The starting design is an antibody Fv set against 2-amino-4-hydroxy-6-hydroxymethyldihydropteridine pyrophosphokinase, a folate-pathway enzyme from Gammaproteobacteria.

Target sequence: MTRVYVSIGSNIEPDYHVRAAVRALRERFGELVVSPVYRNPAVGFDGNDFYNLAVGFDTDLEPEALADWFRELEAKYGRRRGEGKFAARTLDLDLLTWDQAVIDRPGLRLPRDEILRYAFVLKPLADIAGDEHHPELHRSYRDLWADFQGEHEGMTRLELTP

Starting design: VH: QVQLQQSGAELVKPGASVKISCKASGVTDTLLYFNWVKQRPGKGLEWIGQINLQFGYPNYNGKFKGKATLTADKSSSTAYMQLSSLSSEDSAVYFCAREFVVGGIPMMVYWGQGTSVTVSS VL: DIQMTQTTSSLSASLGDRVTISCRASQDVDGYFNWYQQKPDGTVKLLIYYADFLQSGVPSRFSGSGSGTDYSLTISNLEQEDIATYFCQQSTMGRSTFGGGTKLEIK

Co-folded model of the target and the binder:
Amino acid sequence: MTRVYVSIGSNIEPDYHVRAAVRALRERFGELVVSPVYRNPAVGFDGNDFYNLAVGFDTDLEPEALADWFRELEAKYGRRRGEGKFAARTLDLDLLTWDQAVIDRPGLRLPRDEILRYAFVLKPLADIAGDEHHPELHRSYRDLWADFQGEHEGMTRLELTP
Amino acid sequence: QVQLQQSGAELVKPGASVKISCKASGVTDTLLYFNWVKQRPGKGLEWIGQINLQFGYPNYNGKFKGKATLTADKSSSTAYMQLSSLSSEDSAVYFCAREFVVGGIPMMVYWGQGTSVTVSS
Amino acid sequence: DIQMTQTTSSLSASLGDRVTISCRASQDVDGYFNWYQQKPDGTVKLLIYYADFLQSGVPSRFSGSGSGTDYSLTISNLEQEDIATYFCQQSTMGRSTFGGGTKLEIK
């Protein structure tokens, strides 16, 4: 069993889709650690606000099998790769970490750079894995969030419990 | 208004190293990433990599691993690129560009003027 | 990694023409796709982001289109200042790949 953390996002009916994603993950993988849900404005262009959260769980699946499962779940909710620019982003799931693994091969990079790039990834991760350390920086996610100076003033915590 | 100021042209010998800089100035902002782009004479643009200014965490194009080393100084808002073991193929103009993200899509909005590196024997 | 192909390396057109520049990605880039202009003096600027959004300050005669693996940049009513090389770029997964460029000349 390997501890993994996953980022979840939605900007189309996001309350419904976030709840659906968490339900699907719980049914497939069992016990989850679920972060608070955050609303993020569509900065820099017109679009719907995103809901973002992080989820942790234990699994025997390898990163590639997890990614395949995530792509199938996304497809169930109407995401169609390759068919339209800005195809509806009803549900996005991304593997952020797979234990302390550092992987850099075609189609797979762990830990994900998005952890250090976006408040809406780092904050939820720090909420549920604050004492855990980034595999390459060797700093806790709590400390990384405390030092984070990227844009986050528009991000608000929601009272949604998925 | 963000401005990127790159260091001046370099004339270097084969086998040497060079370190070029890119300093951001303007309004205070939260743009965290510097990108580096290579352009050989008469050729297209080639992405070298990027560095997270906040945490000093680089991400390289595999072609440039071992050739380029990216560092950053957060206090001066300056990114650096060191090129090692220079050869004639490294003669190029090197651009820095600051990343802006729209809808989760990174794009290079702010570009420096370019730094010419010439490797000659 | 994702390869970006601009099969037309140079293109000649007349003032006032409508010009289309094509770019193909080796795999679906899901709209993580931008266009850049490089003027003859070497200056680079962003024209189109997210496949079809026009960057601030770019004339409305520029437009982008496409999805999946196939994208294009269109310049309507070509003007002298549009002499430049045009590059497509994908930006998925925090990485960038540029196309080889299409040099546009006025005949």

Numbering is sequential along each chain; binder residues are marked VH or VL, and unmarked residues belong to the target. VH F55 and VH Y57 cover a hydrophobic patch around L116 and L137, while VH Q50 and VH E99 hold R117. VL Y50 and VL F53 lie against F86, and VL D30 pairs with R79 and R89. Every structure here, like every gain, loss or tie, is a computational estimate rather than a measurement.

## Step 1: VH T30I

VH T30, in CDR-H1, rests against G150 and E151. With isoleucine there, the design scores below the start, which remains the running best. The new side chain only grazes Q149 and E151, suggesting that the smaller, polar threonine fits this spot better, although contacts also shift in VL.

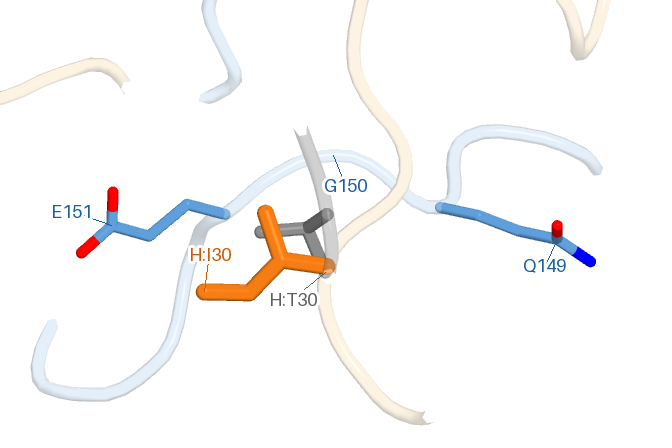
VH T30I near Q149, G150 and E151, with the old side chain gray, the new one orange and target residues blue. The close-ups each come from a single predicted structure, whose polar contacts are dashed; the description keeps to bonds found in a majority of the models.

## Step 2: VH G104K

VH G104, in CDR-H3, makes only glancing contact with Y118. The modelled interface improves with lysine, and the mutation is kept. VH K104 forms salt bridges with D92 and D94, lies against F120 and hydrogen-bonds to Y118 through its backbone. Lysine probably suits the site because its long hydrocarbon stem can pass an aromatic ring and deliver a positive charge to the acids beyond.

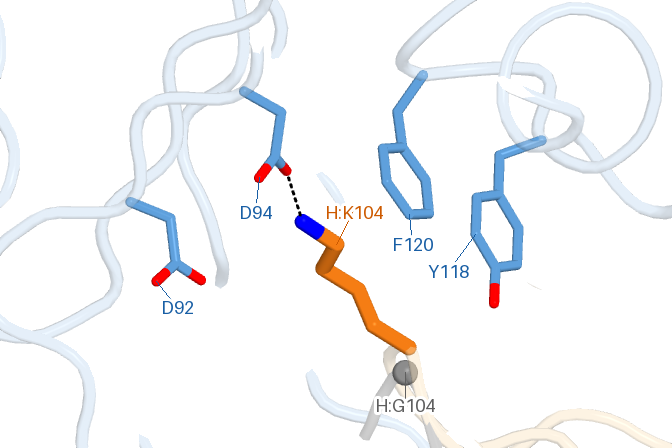
VH G104K with D92, D94, Y118 and F120.

## Step 3: VH N52D + VL Y50K

VH N52, in CDR-H2, hydrogen-bonds to the L116 backbone. VL Y50, in CDR-L2, contacts F45, F86 and A87 and hydrogen-bonds to R89 and the F86 backbone. The variant scores far below the running best and is dropped. It cannot be placed reliably on the target, so its contacts are unknown. Aspartate lacks asparagine's hydrogen-bond donor, and lysine would trade aromatic packing for a positive charge near R89; either could be responsible.

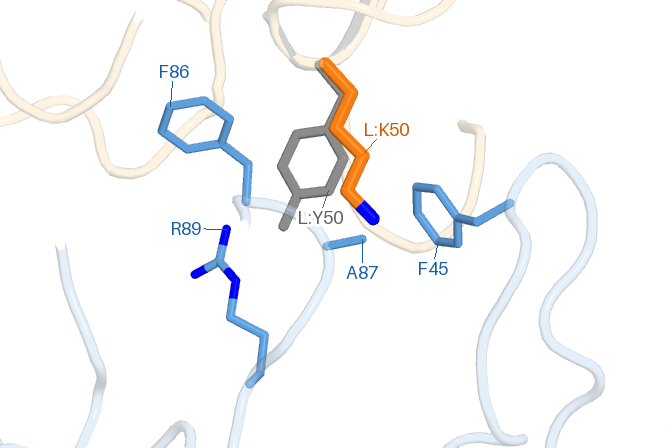
VL Y50K, laid onto the earlier design's pose, with F45, F86, A87 and R89.

## Step 4: VH I105R + VL Y32F

VH I105, in CDR-H3, brushes Y118, and VL Y32, in CDR-L1, just reaches R89. The modelled interface deteriorates, and neither mutation is retained. VH R105 sits close to R89, while VL F32 has no consistent partner. Repulsion between the arginines is a plausible cause, but its effect cannot be separated from the loss of the tyrosine hydroxyl.

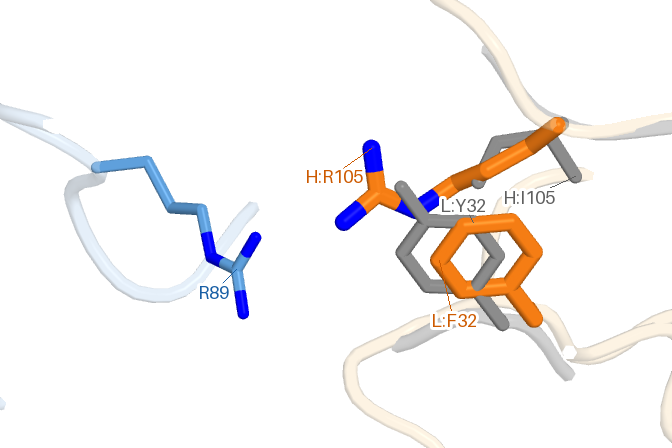
VH I105R + VL Y32F with R89.

## Step 5: VH Y57R + VL D28E

VH Y57, in CDR-H2, touches L116, H134 and L137 and hydrogen-bonds to E136; VL D28, in CDR-L1, skims R81. The pair scores about level with the running best, which stands. VH R57 keeps the L116 contact, forms salt bridges with D113 and E136 and hydrogen-bonds to the P111 backbone, while VL E28 stays peripheral. Lost ring packing and the nearby positive charge of R109 may offset the new bonds.

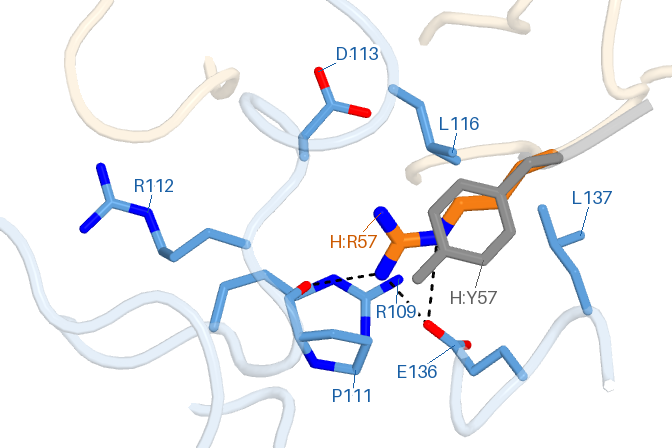
VH Y57R among R109, P111, D113, L116, E136 and L137.

## Step 6: VH N52M + VH E99R

The original residues hold adjacent parts of the target: VH N52 bonds to the L116 backbone, and VH E99, in CDR-H3, forms a salt bridge with R117. Replacing both makes the modelled interface deteriorate sharply, and the variant is discarded. No dependable structure of the complex emerges. Methionine cannot reproduce the amide's hydrogen bond, and arginine would face a like charge in R117, so both are suspects.

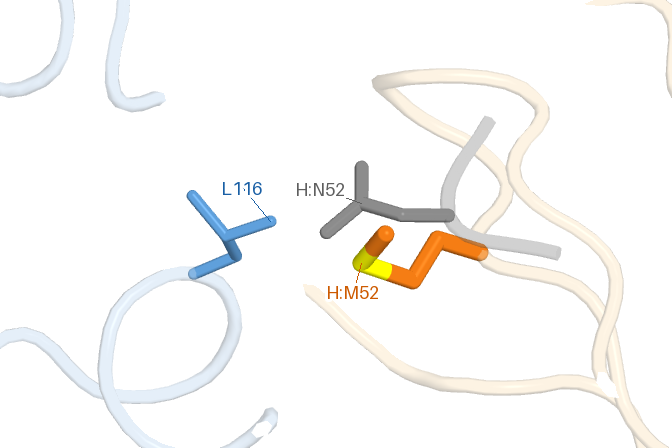
VH N52M with L116.

## Step 7: VH Q54I + VL D30Q

VH Q54, in CDR-H2, touches F148 and hydrogen-bonds to the backbone of D147 and Q149. VL D30, in CDR-L1, pairs with R79 and R89. This combination scores below the running best and is set aside. VH I54 retains only packing against Q149, and VL Q30 makes no lasting contact. The lost hydrogen bonds, the lost salt bridges or both probably account for the decline.

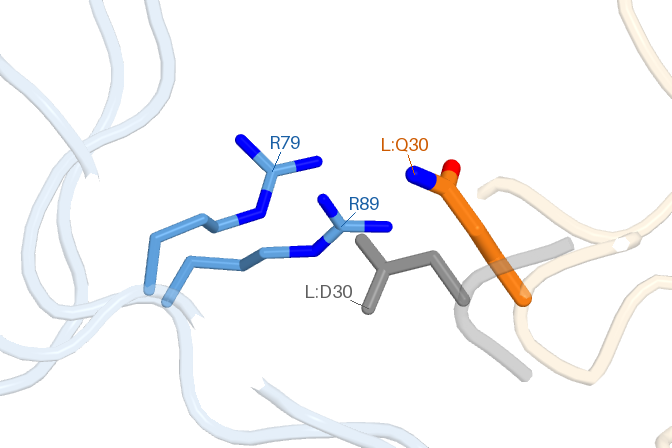
VL D30Q with R79 and R89.

## Step 8: VL M93D

VL M93, in CDR-L3, leans on G107. Aspartate leaves the modelled interface about as good as before and is not adopted. It forms a salt bridge with R112 and a hydrogen bond from its backbone to R109, but VH K104 loses its pairing with D94 and VH N59 parts from R109. These changes may cancel out.

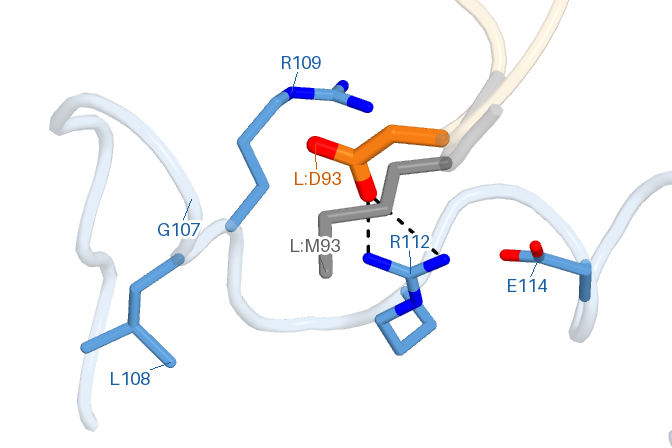
VL M93D beside G107, R109 and R112.

## Step 9: VL D30E

VL D30, the partner of R79 and R89, is lengthened by one methylene. The result is roughly a tie, so aspartate stays. Glutamate keeps the salt bridge with R79 and exchanges R89 for R81. This cluster of flexible arginines appears to accommodate an acid of either length.

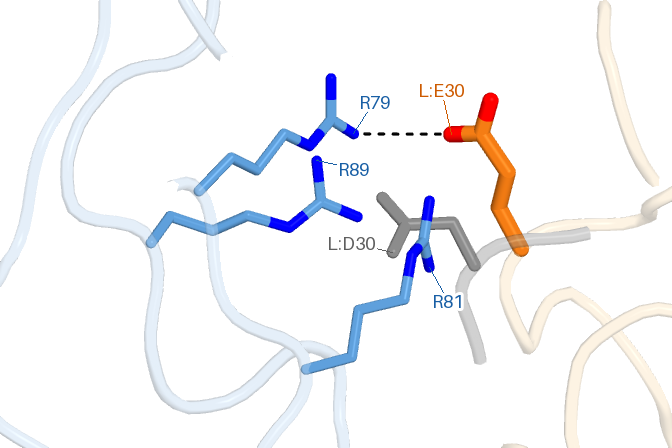
VL D30E with R79, R81 and R89.

## Step 10: VH V101H

VH V101, in CDR-H3, sits against Y118. The histidine variant scores above the running best and replaces it. VH H101 touches the same tyrosine, and some packing is lost elsewhere, so the contacts do not explain the gain. A flat imidazole may simply match the tyrosine ring better than a branched side chain does.

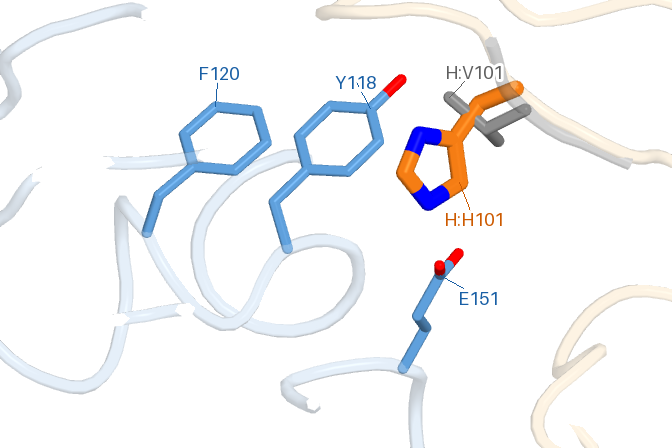
VH V101H with Y118, F120 and E151.

## Step 11: VH Y33W

VH Y33, in CDR-H1, lies along R117. Tryptophan makes no appreciable difference to the ranking and is not carried forward. Its larger ring reaches L116 as well, but VL D30 loses a salt bridge with R81 and VL S67 loses contact with G82, which may balance the extra packing.

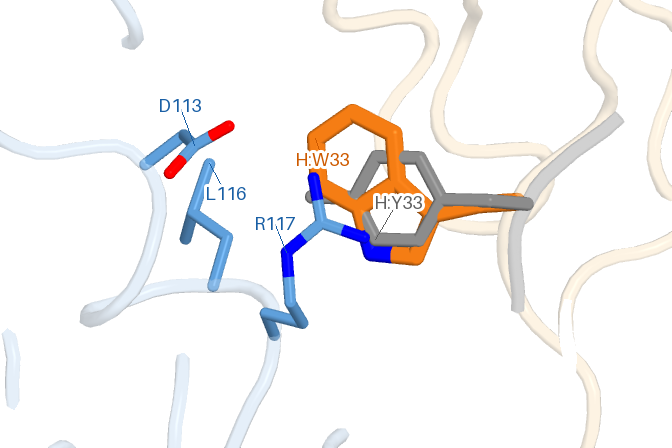
VH Y33W with D113, L116 and R117.

## Step 12: VH Q54N + VH G103Y

In the running best, VH Q54 bonds to the D147 backbone and touches Q149, while VH G103, in CDR-H3, scarcely reaches F45, Y118 and F120. The modelled interface improves, and both mutations are kept. VH N54 hydrogen-bonds to the backbone of D147 and Q149. VH Y103 nestles among F45, F50, F86 and F120 and hydrogen-bonds to the target's N52. Filling this aromatic pocket is an attractive explanation, but neither mutation is tested alone.

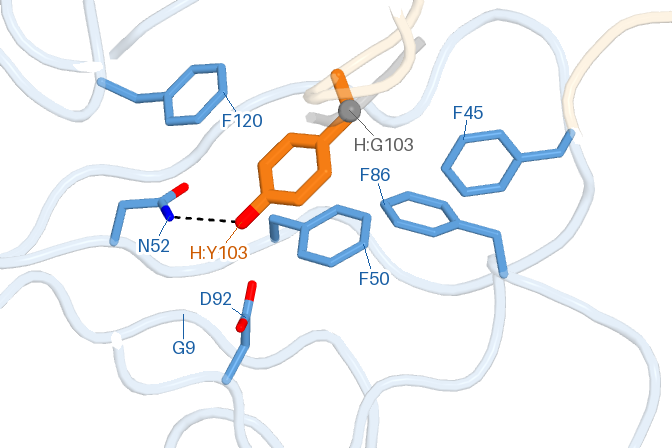
VH G103Y among the target's F45, F50, N52, F86 and F120.

## Step 13: VH F55Y + VH Y103F

VH F55, in CDR-H2, contacts L116, L137, L144, D147 and F148; VH Y103 occupies the aromatic pocket and bonds to the target's N52. Adding a hydroxyl to one ring and removing it from the other is about neutral, and the running best is unchanged. VH Y55 keeps the leucine contacts and bonds to the L144 backbone, but loses D147 and F148. VH F103 stays in the pocket without its F86 and N52 contacts. The rings may matter more than the hydroxyls, or opposing effects may cancel.

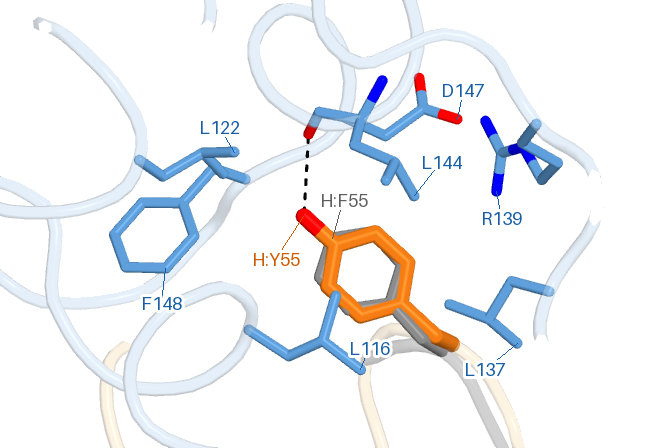
VH F55Y with L116, L137, L144, D147 and F148.

## Step 14: VH L31N + VL M93L

VH L31, in CDR-H1, has no regular target partner, and VL M93 now bonds to R109 through its backbone. The variant scores on a par with the running best and is not retained. VH N31 is likewise unengaged, while VL L93 keeps the bond and touches G107. This is consistent with neither side chain carrying much of the interface.

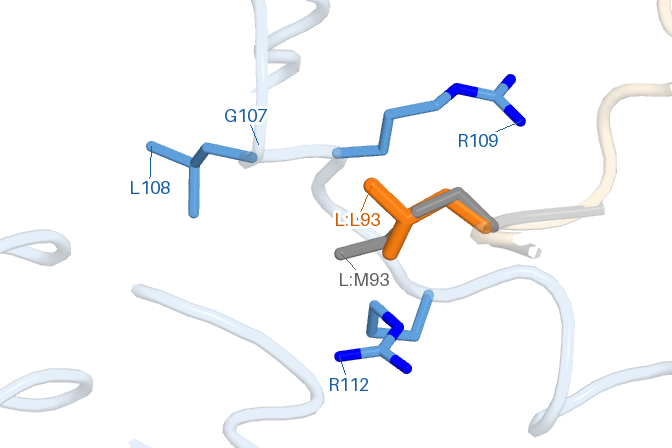
VL M93L with G107, L108, R109 and R112.

## The final design and what the target favors

The best design is the one from step 12, carrying VH Q54N + VH V101H + VH G103Y + VH G104K. It scores far above the start, and its interface is predicted with confidence.

Final design: VH: QVQLQQSGAELVKPGASVKISCKASGVTDTLLYFNWVKQRPGKGLEWIGQINLNFGYPNYNGKFKGKATLTADKSSSTAYMQLSSLSSEDSAVYFCAREFHVYKIPMMVYWGQGTSVTVSS VL: DIQMTQTTSSLSASLGDRVTISCRASQDVDGYFNWYQQKPDGTVKLLIYYADFLQSGVPSRFSGSGSGTDYSLTISNLEQEDIATYFCQQSTMGRSTFGGGTKLEIK

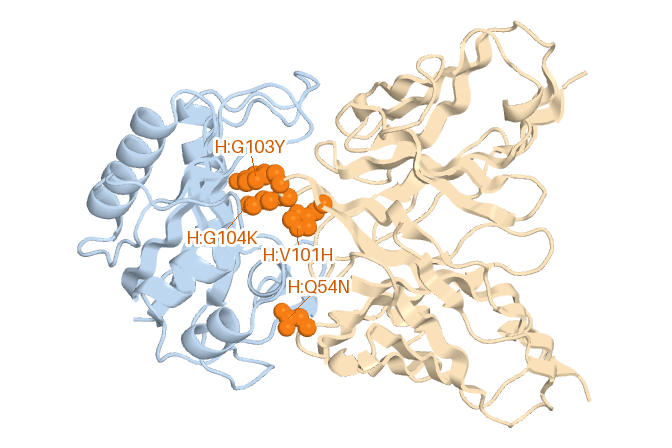
The final complex, with the target pale blue, the binder pale orange and the side chains that differ from the start as orange spheres.

The predictions favor a CDR-H3 that reaches into the target's aromatic and acidic surfaces: histidine at VH 101 against Y118, an aromatic ring at VH 103 among F45, F50 and F120, and lysine at VH 104 for D92 and D94. Around that loop, they favor keeping amides at VH 52 and VH 54 to meet the target backbone, aromatic rings at VH 55 on the leucine patch and VL 50 against F86, and acids at VH 99 and VL 30 facing arginines. Most of these preferences rest on paired mutations and are less certain than those at VH 101 and VH 104.

The same predictions argue against isoleucine at VH 30 and, more tentatively, against positive charges at VH 99, VH 105 or VL 50, close to R117 or R89. New salt bridges or larger rings bring no predicted advantage in the variants at VH 33, VH 57 and VL 93, where other contacts are given up in exchange.